# An antibody Fv against NADH-quinone oxidoreductase subunit F

Target, NADH-quinone oxidoreductase subunit F from Eubacteriales: MRVTICIGSACHLKGSREIIQQLQELVTEHGLSEKVDLNGSFCSGNCVNGVCVTVDDKLYSLKPDDTKEFFEKEILGRL

Starting Fv, numbered sequentially along each chain: VH: EVQLQQSGAELVRPGASVKLSCTTSGFTFTDYYIHWVKQRPEQGLEWIGRLDAENGDTKYDPKFQGKATITVDTSSNTAYLHLSSLTSEDTAVYYCDGVVRGQAKPYWGPGTSVTVSS VL: DIVMTQSPSSLTVTTGEKVTMTCKSSQSLLDEDDEGYPLTWYQQKPGQSPKLLIYWDIIRASGVPDRFTGSGSGTDFTLSISGVQAEDLAVYYCQNSDLDSSTFGAGTKLELK

The two are predicted to dock like this:
């Protein structure tokens, strides 16, 4: 499973660093480091409503407070 | 899933040339930037240059110009590092690392050992 | 070319201590388009290939323990290890990971007493 988190300037201001940190911790806590490949990506221009995150090319928009629920539904739940 | 594979160890004589390979999987090969890095025994890391696999463009550190040439074969998903006029100073491990266009994470190969010995 | 200067060249510490090492660039590493820093940290144990620890200044690679923390901005960057363990004995390298002109620091060697 490939997960990308936008690290561009617009997403940086919207809390992308917090989202990356939470996802890194959740992946490690669940023993998923070999199944989930986290990467930083640069902005594509779709970061109006939050931080752009993709899971196997499906696009999502996140805020830091939504990260745990997103992980459970769209990462863990798709494994 | 993402893997960079490198060719096997080389034992060569001074004055010869060698061609090292780096093959990618996981992402489309033309989406990679392929970097080459040199490490002499018990020494630090030196950036040699990089290939843009989309268009074949290369960049080199000035001290490797004339020594190193980076080429590509898109049909085999392979980048090559050519080293010419080998001397004992070329004895090193040579790494490739791949960075996917629009992404930040580097994926490293295992390295290829080159030994230049008379 | 951007020169990357690491300090100290070596550290000797006791297990459980906090370790801090620095990496300074001769010019700002700020990527103006993405407002971030292409600053990468590697760990290299004797006889092994470099292992990615941290990229883009602060992003910990998958499988890297949370005791490793990257920070800094502009020209001044820091790798911290909270509670050093025996398995952390290595040389640590920083890198300006610019796609067109990359440079490595000379490394910081971490040793135990």
């Amino acid at each position: 499973m490939r997960v990308t988190i936008c690290i561009g300037s617009a997403c940086h201001l919207k809390g992308s660093r917090e989202i990356i940190q939470q996802l890194q911790e959740l992946v490690t806590e669940h023993g998923l480091s070999e199944k989930v490949d986290l990467n930083g990506s640069f902005c594509s221009g779709n970061c109006v409503n939050g931080v752009c995150v993709t899971v196997d090319d499906k696009l999502y928009s996140l805020k830091p407070d939504d990260t745990k629920e997103f992980f459970e539904k769209e990462i863990l739940g798709r494994l | 899933e993402v893997q960079l594979q490198q060719s096997g160890a080389e034992l060569v004589r001074p004055g010869a040339s060698v061609k090292l390979s780096c093959t990618t999987s996981g992402f489309t090969f033309t989406d990679y930037y392929i970097h080459w890095v040199k490490q002499r025994p018990e020494q630090g890391l030196e950036w040699i240059g990089r290939l843009d696999a989309e268009n074949g463009d290369t960049k080199y550190d000035p001290k490797f110009q004339g020594k190193a040439t980076i080429t590509v074969d898109t049909s085999s998903n392979t980048a090559y590092l050519h080293l010419s006029s080998l001397t004992s100073e070329d004895t090193a491990v040579y790494y490739c690392d791949g960075v996917v266009r629009g992404q930040a994470k580097p994926y490293w190969g295992p390295g290829t050992s080159v030994t230049v010995s008379s | 070319d951007i020169v990357m200067t690491q300090s100290p060249s070596s550290l000797t510490v006791t297990t459980g201590e906090k370790v801090t090492m620095t990496c300074k660039s001769s010019q700002s590493l700020l990527d103006e388009d993405d407002e971030g820093y292409p600053l990468t940290w590697y760990q290299q144990k004797p006889g092994q290939s470099p292992k990615l620890l941290i990229y883009w200044d602060i992003i910990r690679a998958s499988g890297v323990p949370d005791r490793f923390t990257g920070s800094g901005s502009g020209t001044d960057f820091t790798l911290s290890i909270s509670g050093v363990q025996a398995e952390d004995l290595a040389v640590y390298y920083c890198q300006n990971s610019d796609l067109d002109s990359s440079t490595f620091g000379a490394g910081t060697k971490l040793e135990l007493k």

All structures and binding effects described here were computed, and none was measured.

## Light-chain loops and heavy-chain CDR3

The first mutant was light-chain W56L/I59T. W56 had rested against target I7 and F42, and I59 against target I20. With both mutations applied, predicted binding went down. The mutant could not be placed reliably on the target, so its contacts offered no explanation. Both mutations removed nonpolar surface, but their effects could not be separated here.

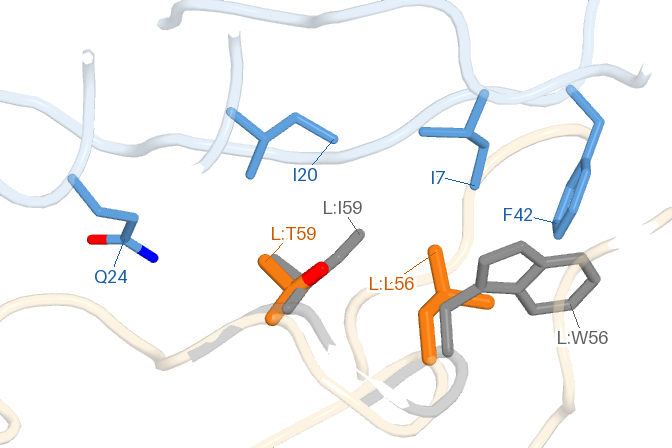
Light-chain W56L/I59T with target I7, I20, Q24 and F42, showing old side chains in gray, new ones in orange and target residues in blue. Here and below, any dashes link polar atoms that lie close in one sampled model; a bond that most other predictions lack is treated as absent in the text.

Light-chain E35Q/W56Y changed the glutamate lying against target S9 and the tryptophan covering target I7 and F42. The resulting binder was predicted to be about as tight as the starting design. Q35 only grazed S9, while Y56 retained both hydrophobic partners, suggesting that a smaller aromatic ring could serve there.

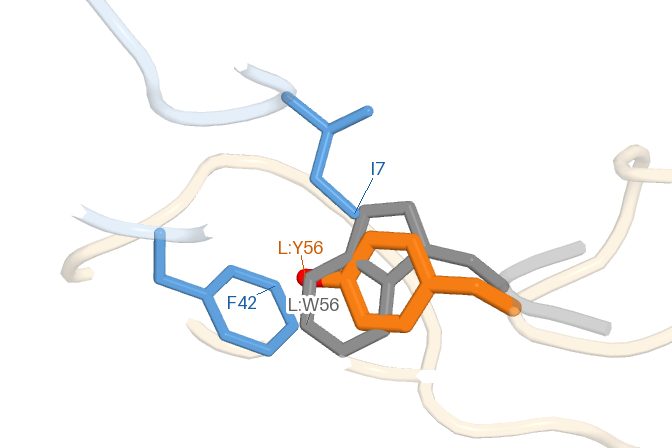
Light-chain W56Y with target I7 and F42.

Heavy-chain A104L was paired with light-chain E35I. A104 had touched target F42 and shared a backbone hydrogen bond with target G40, while E35 had met S9. In silico, the pair looked like a wash. L104 kept the hydrogen bond and lay against I7, G40 and F42, and I35 reached target G8 as well as S9. The added contact brought no evident benefit.

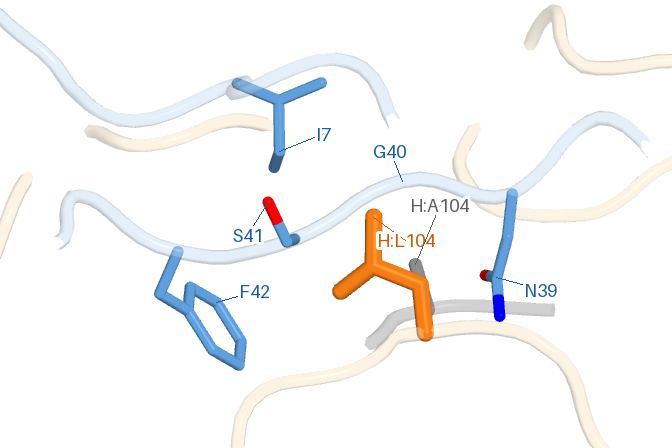
Heavy-chain A104L with target I7, N39, G40, S41 and F42.

Heavy-chain Q103S with light-chain W56V shortened a glutamine that hydrogen-bonded to target N39, along with the tryptophan over I7 and F42. Versus the starting design, the mutant was predicted to bind about equally well. The pose shifted: S103 left N39 and brushed F42, V56 kept only I7, and heavy-chain A104 also reached I7. This rearrangement may have offset the losses.

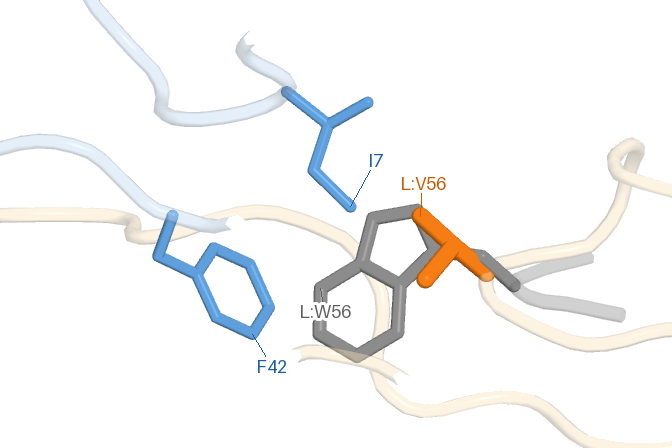
Light-chain W56V with target I7 and F42.

## The light-chain framework and nearby loops

Light-chain Y55K replaced a framework tyrosine in faint contact with target L38, N39 and G40. With lysine there, the complex was predicted to be less stable, and no dependable pose emerged. The tyrosine may have supported the neighboring loops, or a charge may have been unwelcome beside the target strand.

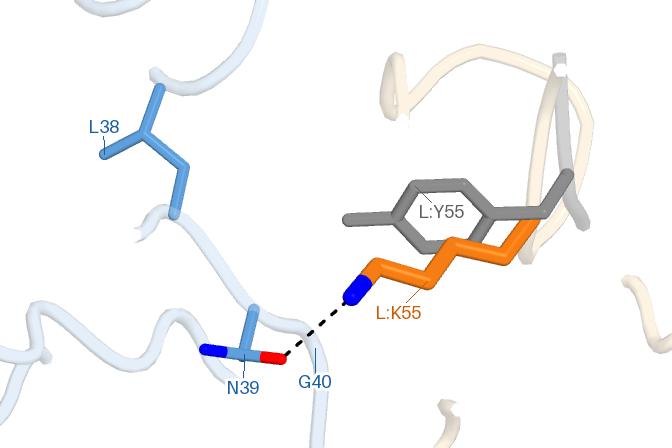
Light-chain Y55K with target L38, N39 and G40.

Light-chain W56L was then tested alone, again removing the ring over target I7 and F42. Predicted binding stayed flat. Leucine contacted both residues and also G40, so an aromatic ring appeared dispensable. This pointed to I59T, alone or in combination with W56L, as the source of the first mutant's loss.

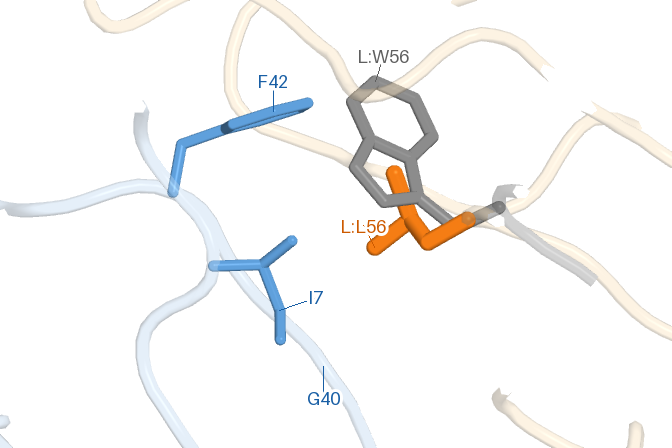
Light-chain W56L with target I7, G40 and F42.

Light-chain D33I changed a CDR1 aspartate that just reached target S9. The result was a binder of much the same predicted strength. I33 found no lasting partner on the target, which probably left its hydrophobic side chain with nothing to contribute.

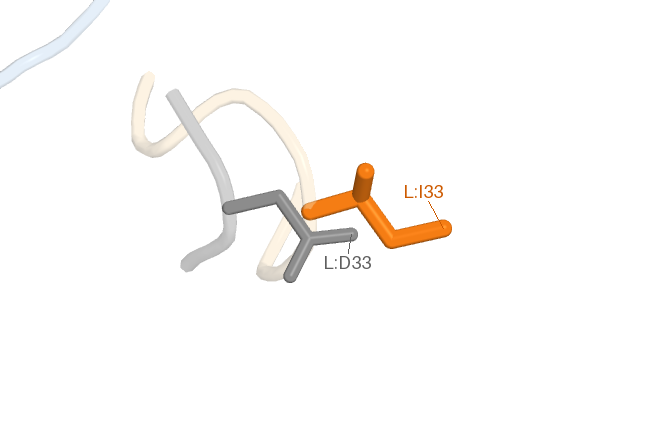
Light-chain D33I, with no target residue near enough to draw.

## Heavy-chain CDR3 and light-chain CDR2

Heavy-chain K105F was combined with light-chain I58Q. K105 had formed a salt bridge with target D37 and both touched and hydrogen-bonded to N39, the latter through backbone. I58 had leaned on target R17. The calculation made this look like a downgrade and gave no trustworthy pose. Losing either the charge pair or the nonpolar contact could have been responsible. The starting design remained the best design so far.

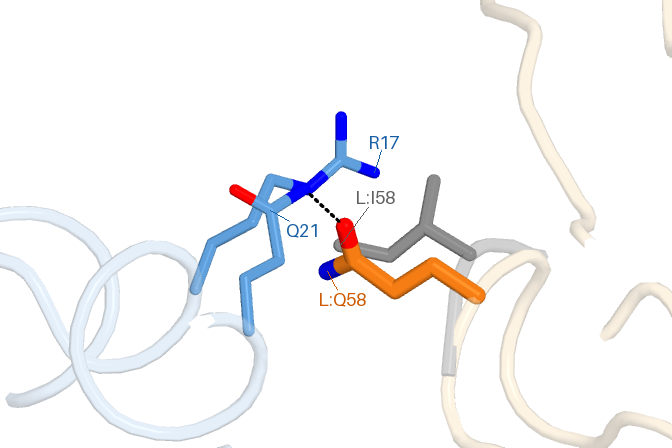
Light-chain I58Q with target R17 and Q21.

Heavy-chain G102P altered a CDR3 glycine whose backbone hydrogen-bonded to that of target F42. Compared with the starting design, it was predicted to bind better, and it was carried forward. P102 made a backbone hydrogen bond to target S41. Farther away, light-chain S62 and D66 gained hydrogen bonds to target D37 and S33, respectively. Proline restricts backbone motion, so it may have held the loop in a shape that seated the whole Fv more favorably.

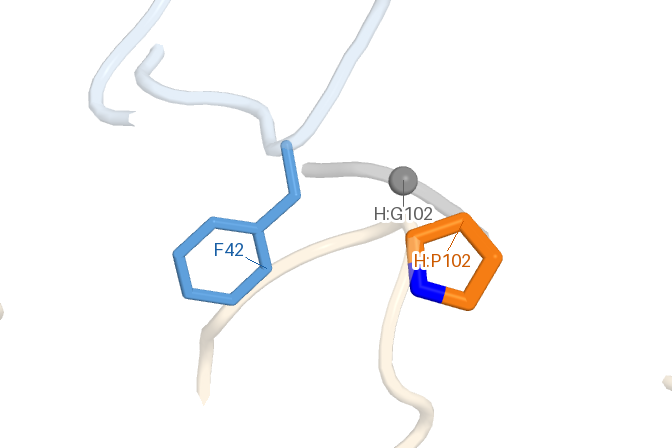
Heavy-chain G102P with target F42.

On that background, light-chain S62W replaced the serine newly hydrogen-bonded to target D37. The modelled complex became more stable, making this the best design so far. W62 lay along target E34, K35, V36 and D37. Its broad ring probably gained more by covering this stretch than was lost with a hydrogen bond for which water could compete.

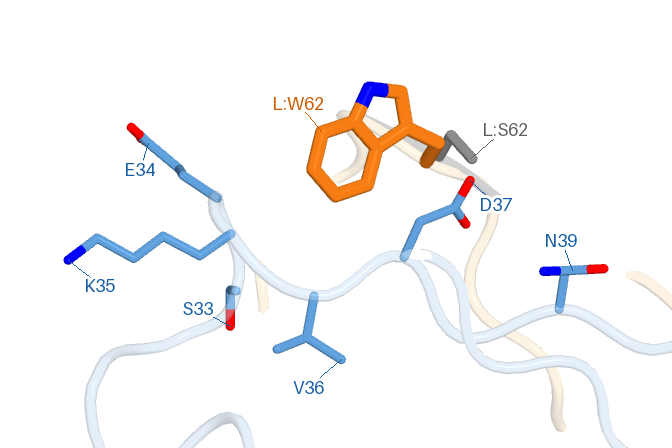
Light-chain S62W with target S33, E34, K35, V36, D37 and N39.

## The CDR1 loops and light-chain CDR2

Heavy-chain Y32F removed the hydroxyl from a CDR1 tyrosine that had no persistent contact with the target. Predicted binding hardly moved, and the mutation was not kept. F32 also stayed clear of the target, consistent with a position outside the interface.

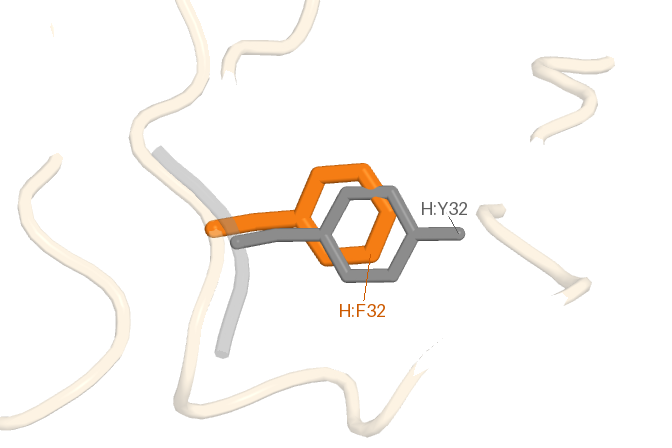
Heavy-chain Y32F, with no target residue near enough to draw.

Light-chain I59Y enlarged the residue resting on target I20. This mutant was predicted to be a far looser binder than the best design so far. Y59 contacted target I7, I20, N39 and G40, and light-chain Y37 met target R17. However, light-chain R60 lost its backbone hydrogen bond to target Q24, and light-chain D66 lost both its hydrogen bond and its packing with target T28. The bulky ring probably pried the light chain away from that end of the helix. Together with the I59T pairing, this suggested a site sensitive to both size and polarity.

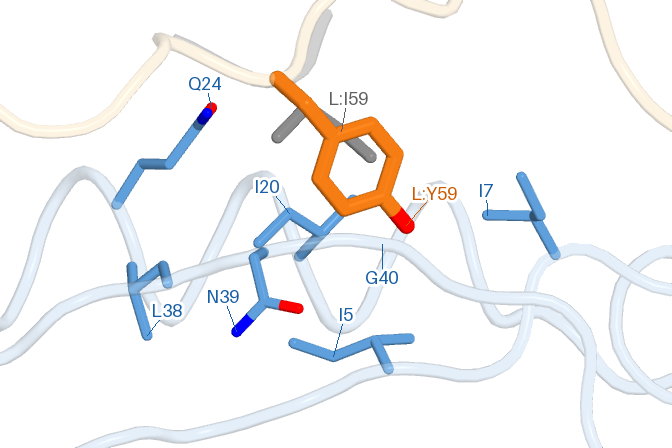
Light-chain I59Y with target I5, I7, I20, Q24, L38, N39 and G40.

Light-chain G36S added a side chain to a CDR1 glycine that skimmed target H12. In silico it looked like a step down. S36 had no consistent target contact, and so small a change in contacts did not explain the loss. The loop may have needed a backbone conformation that glycine adopts more easily.

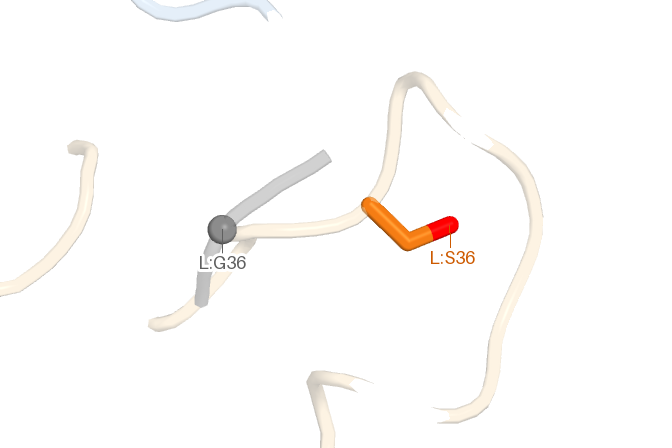
Light-chain G36S, with the old binder overlaid on the new pose and no target residue near enough to draw.

Light-chain D57P replaced the aspartate that formed a salt bridge with target R17. Against the best design so far, it was predicted to bind far worse. P57 came only fleetingly near R17. The missing charge pair was the likeliest cause, although proline may also have distorted CDR2.

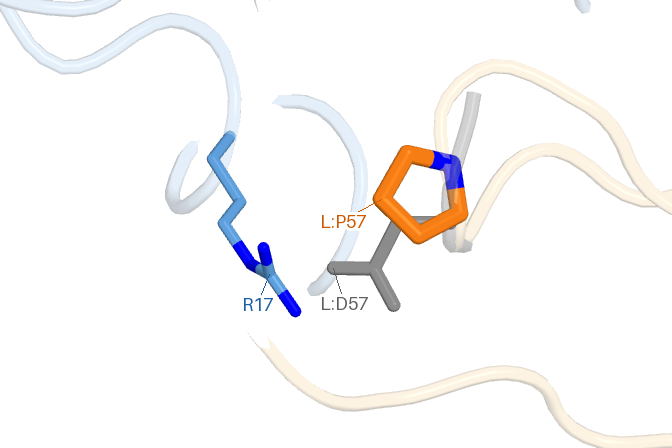
Light-chain D57P with target R17.

## Contacts along the target strand

Heavy-chain K105R was paired with light-chain W56Y. By this stage K105 no longer held any regular contact with the target, while W56 still covered I7 and F42. With both mutations, the complex was predicted to be more stable, and both were carried forward. R105 likewise had no settled partner, and Y56 touched the same residues as tryptophan had, so the contacts did not explain the gain. W56Y had appeared in a neutral mutant earlier, but with another partner and on another background, so neither mutation could be given the credit.

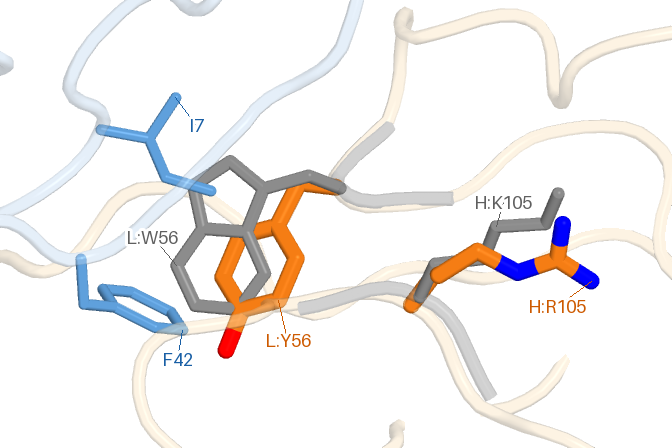
Light-chain W56Y and heavy-chain K105R with target I7 and F42.

Heavy-chain A104F with light-chain W62N changed the alanine against target F42 and the tryptophan then lying on target E34 and D37. When these were applied, predicted binding fell steeply. F104 still met F42, N62 kept only D37, and heavy-chain P102 lost its backbone hydrogen bond to S41. Reduced coverage at position 62 fitted the earlier S62W result, but phenylalanine could also have displaced CDR3.

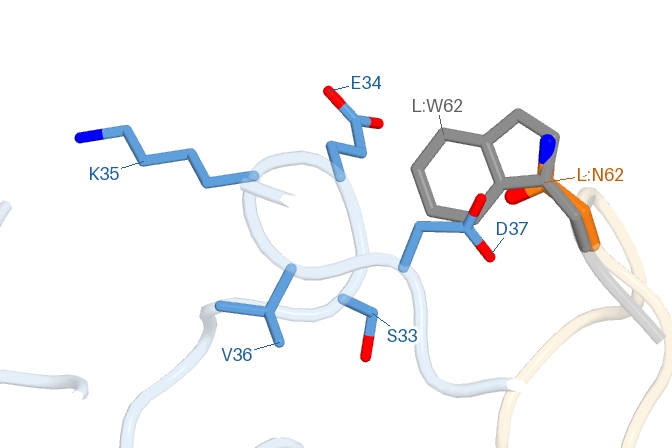
Light-chain W62N with target S33, E34, K35, V36 and D37.

## What the target wants from a binder

The best design overall carried heavy-chain G102P/K105R and light-chain W56Y/S62W. It was predicted to bind far better than the starting design, with a confidently modelled interface.

Final Fv: VH: EVQLQQSGAELVRPGASVKLSCTTSGFTFTDYYIHWVKQRPEQGLEWIGRLDAENGDTKYDPKFQGKATITVDTSSNTAYLHLSSLTSEDTAVYYCDGVVRPQARPYWGPGTSVTVSS VL: DIVMTQSPSSLTVTTGEKVTMTCKSSQSLLDEDDEGYPLTWYQQKPGQSPKLLIYYDIIRAWGVPDRFTGSGSGTDFTLSISGVQAEDLAVYYCQNSDLDSSTFGAGTKLELK

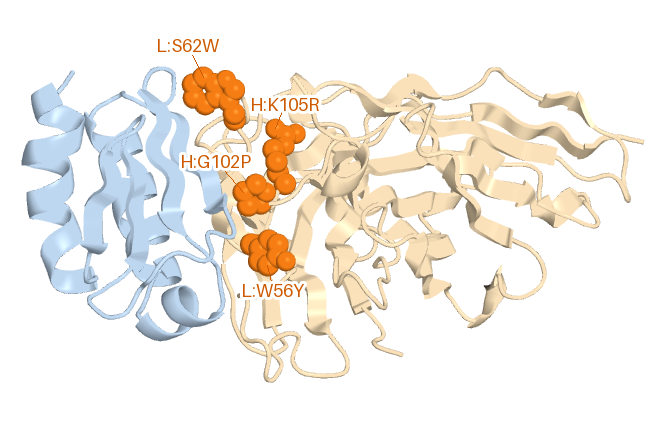
The whole final complex, with the target in pale blue, the binder in pale orange and side chains that differ from the start as orange spheres.

The predictions favored an interface carried largely by light-chain CDR2. Against the target helix, that meant an aspartate at 57 to pair with R17 and isoleucines at 58 and 59 to cover R17, I20 and Q21, with I59 also reaching I7 and N39. Backbone hydrogen bonds from light-chain I58 and R60 held target Q24, and framework D66 engaged target T28 and S33.

Target I7 and F42 accepted several hydrophobic side chains at light-chain 56, where the best design had tyrosine. The stretch from target E34 to D37 favored a broad ring at light-chain 62. In heavy-chain CDR3, the predictions favored proline at 102, with backbone hydrogen bonds to target S41 and F42. Alanine sufficed at 104, and arginine at 105 was retained without a clear role.

The predictions argued against tyrosine at light-chain 59, proline at 57, lysine at 55 and serine at 36. The last two positions mattered despite only marginal contacts when mutated, and Y55 hydrogen-bonded to the target G40 backbone in the final model. Light-chain I59T, I58Q and W62N, and heavy-chain K105F and A104F, warranted caution but were tested only in pairs. Extra contacts were not enough in themselves, particularly when added bulk came with lost hydrogen bonds elsewhere.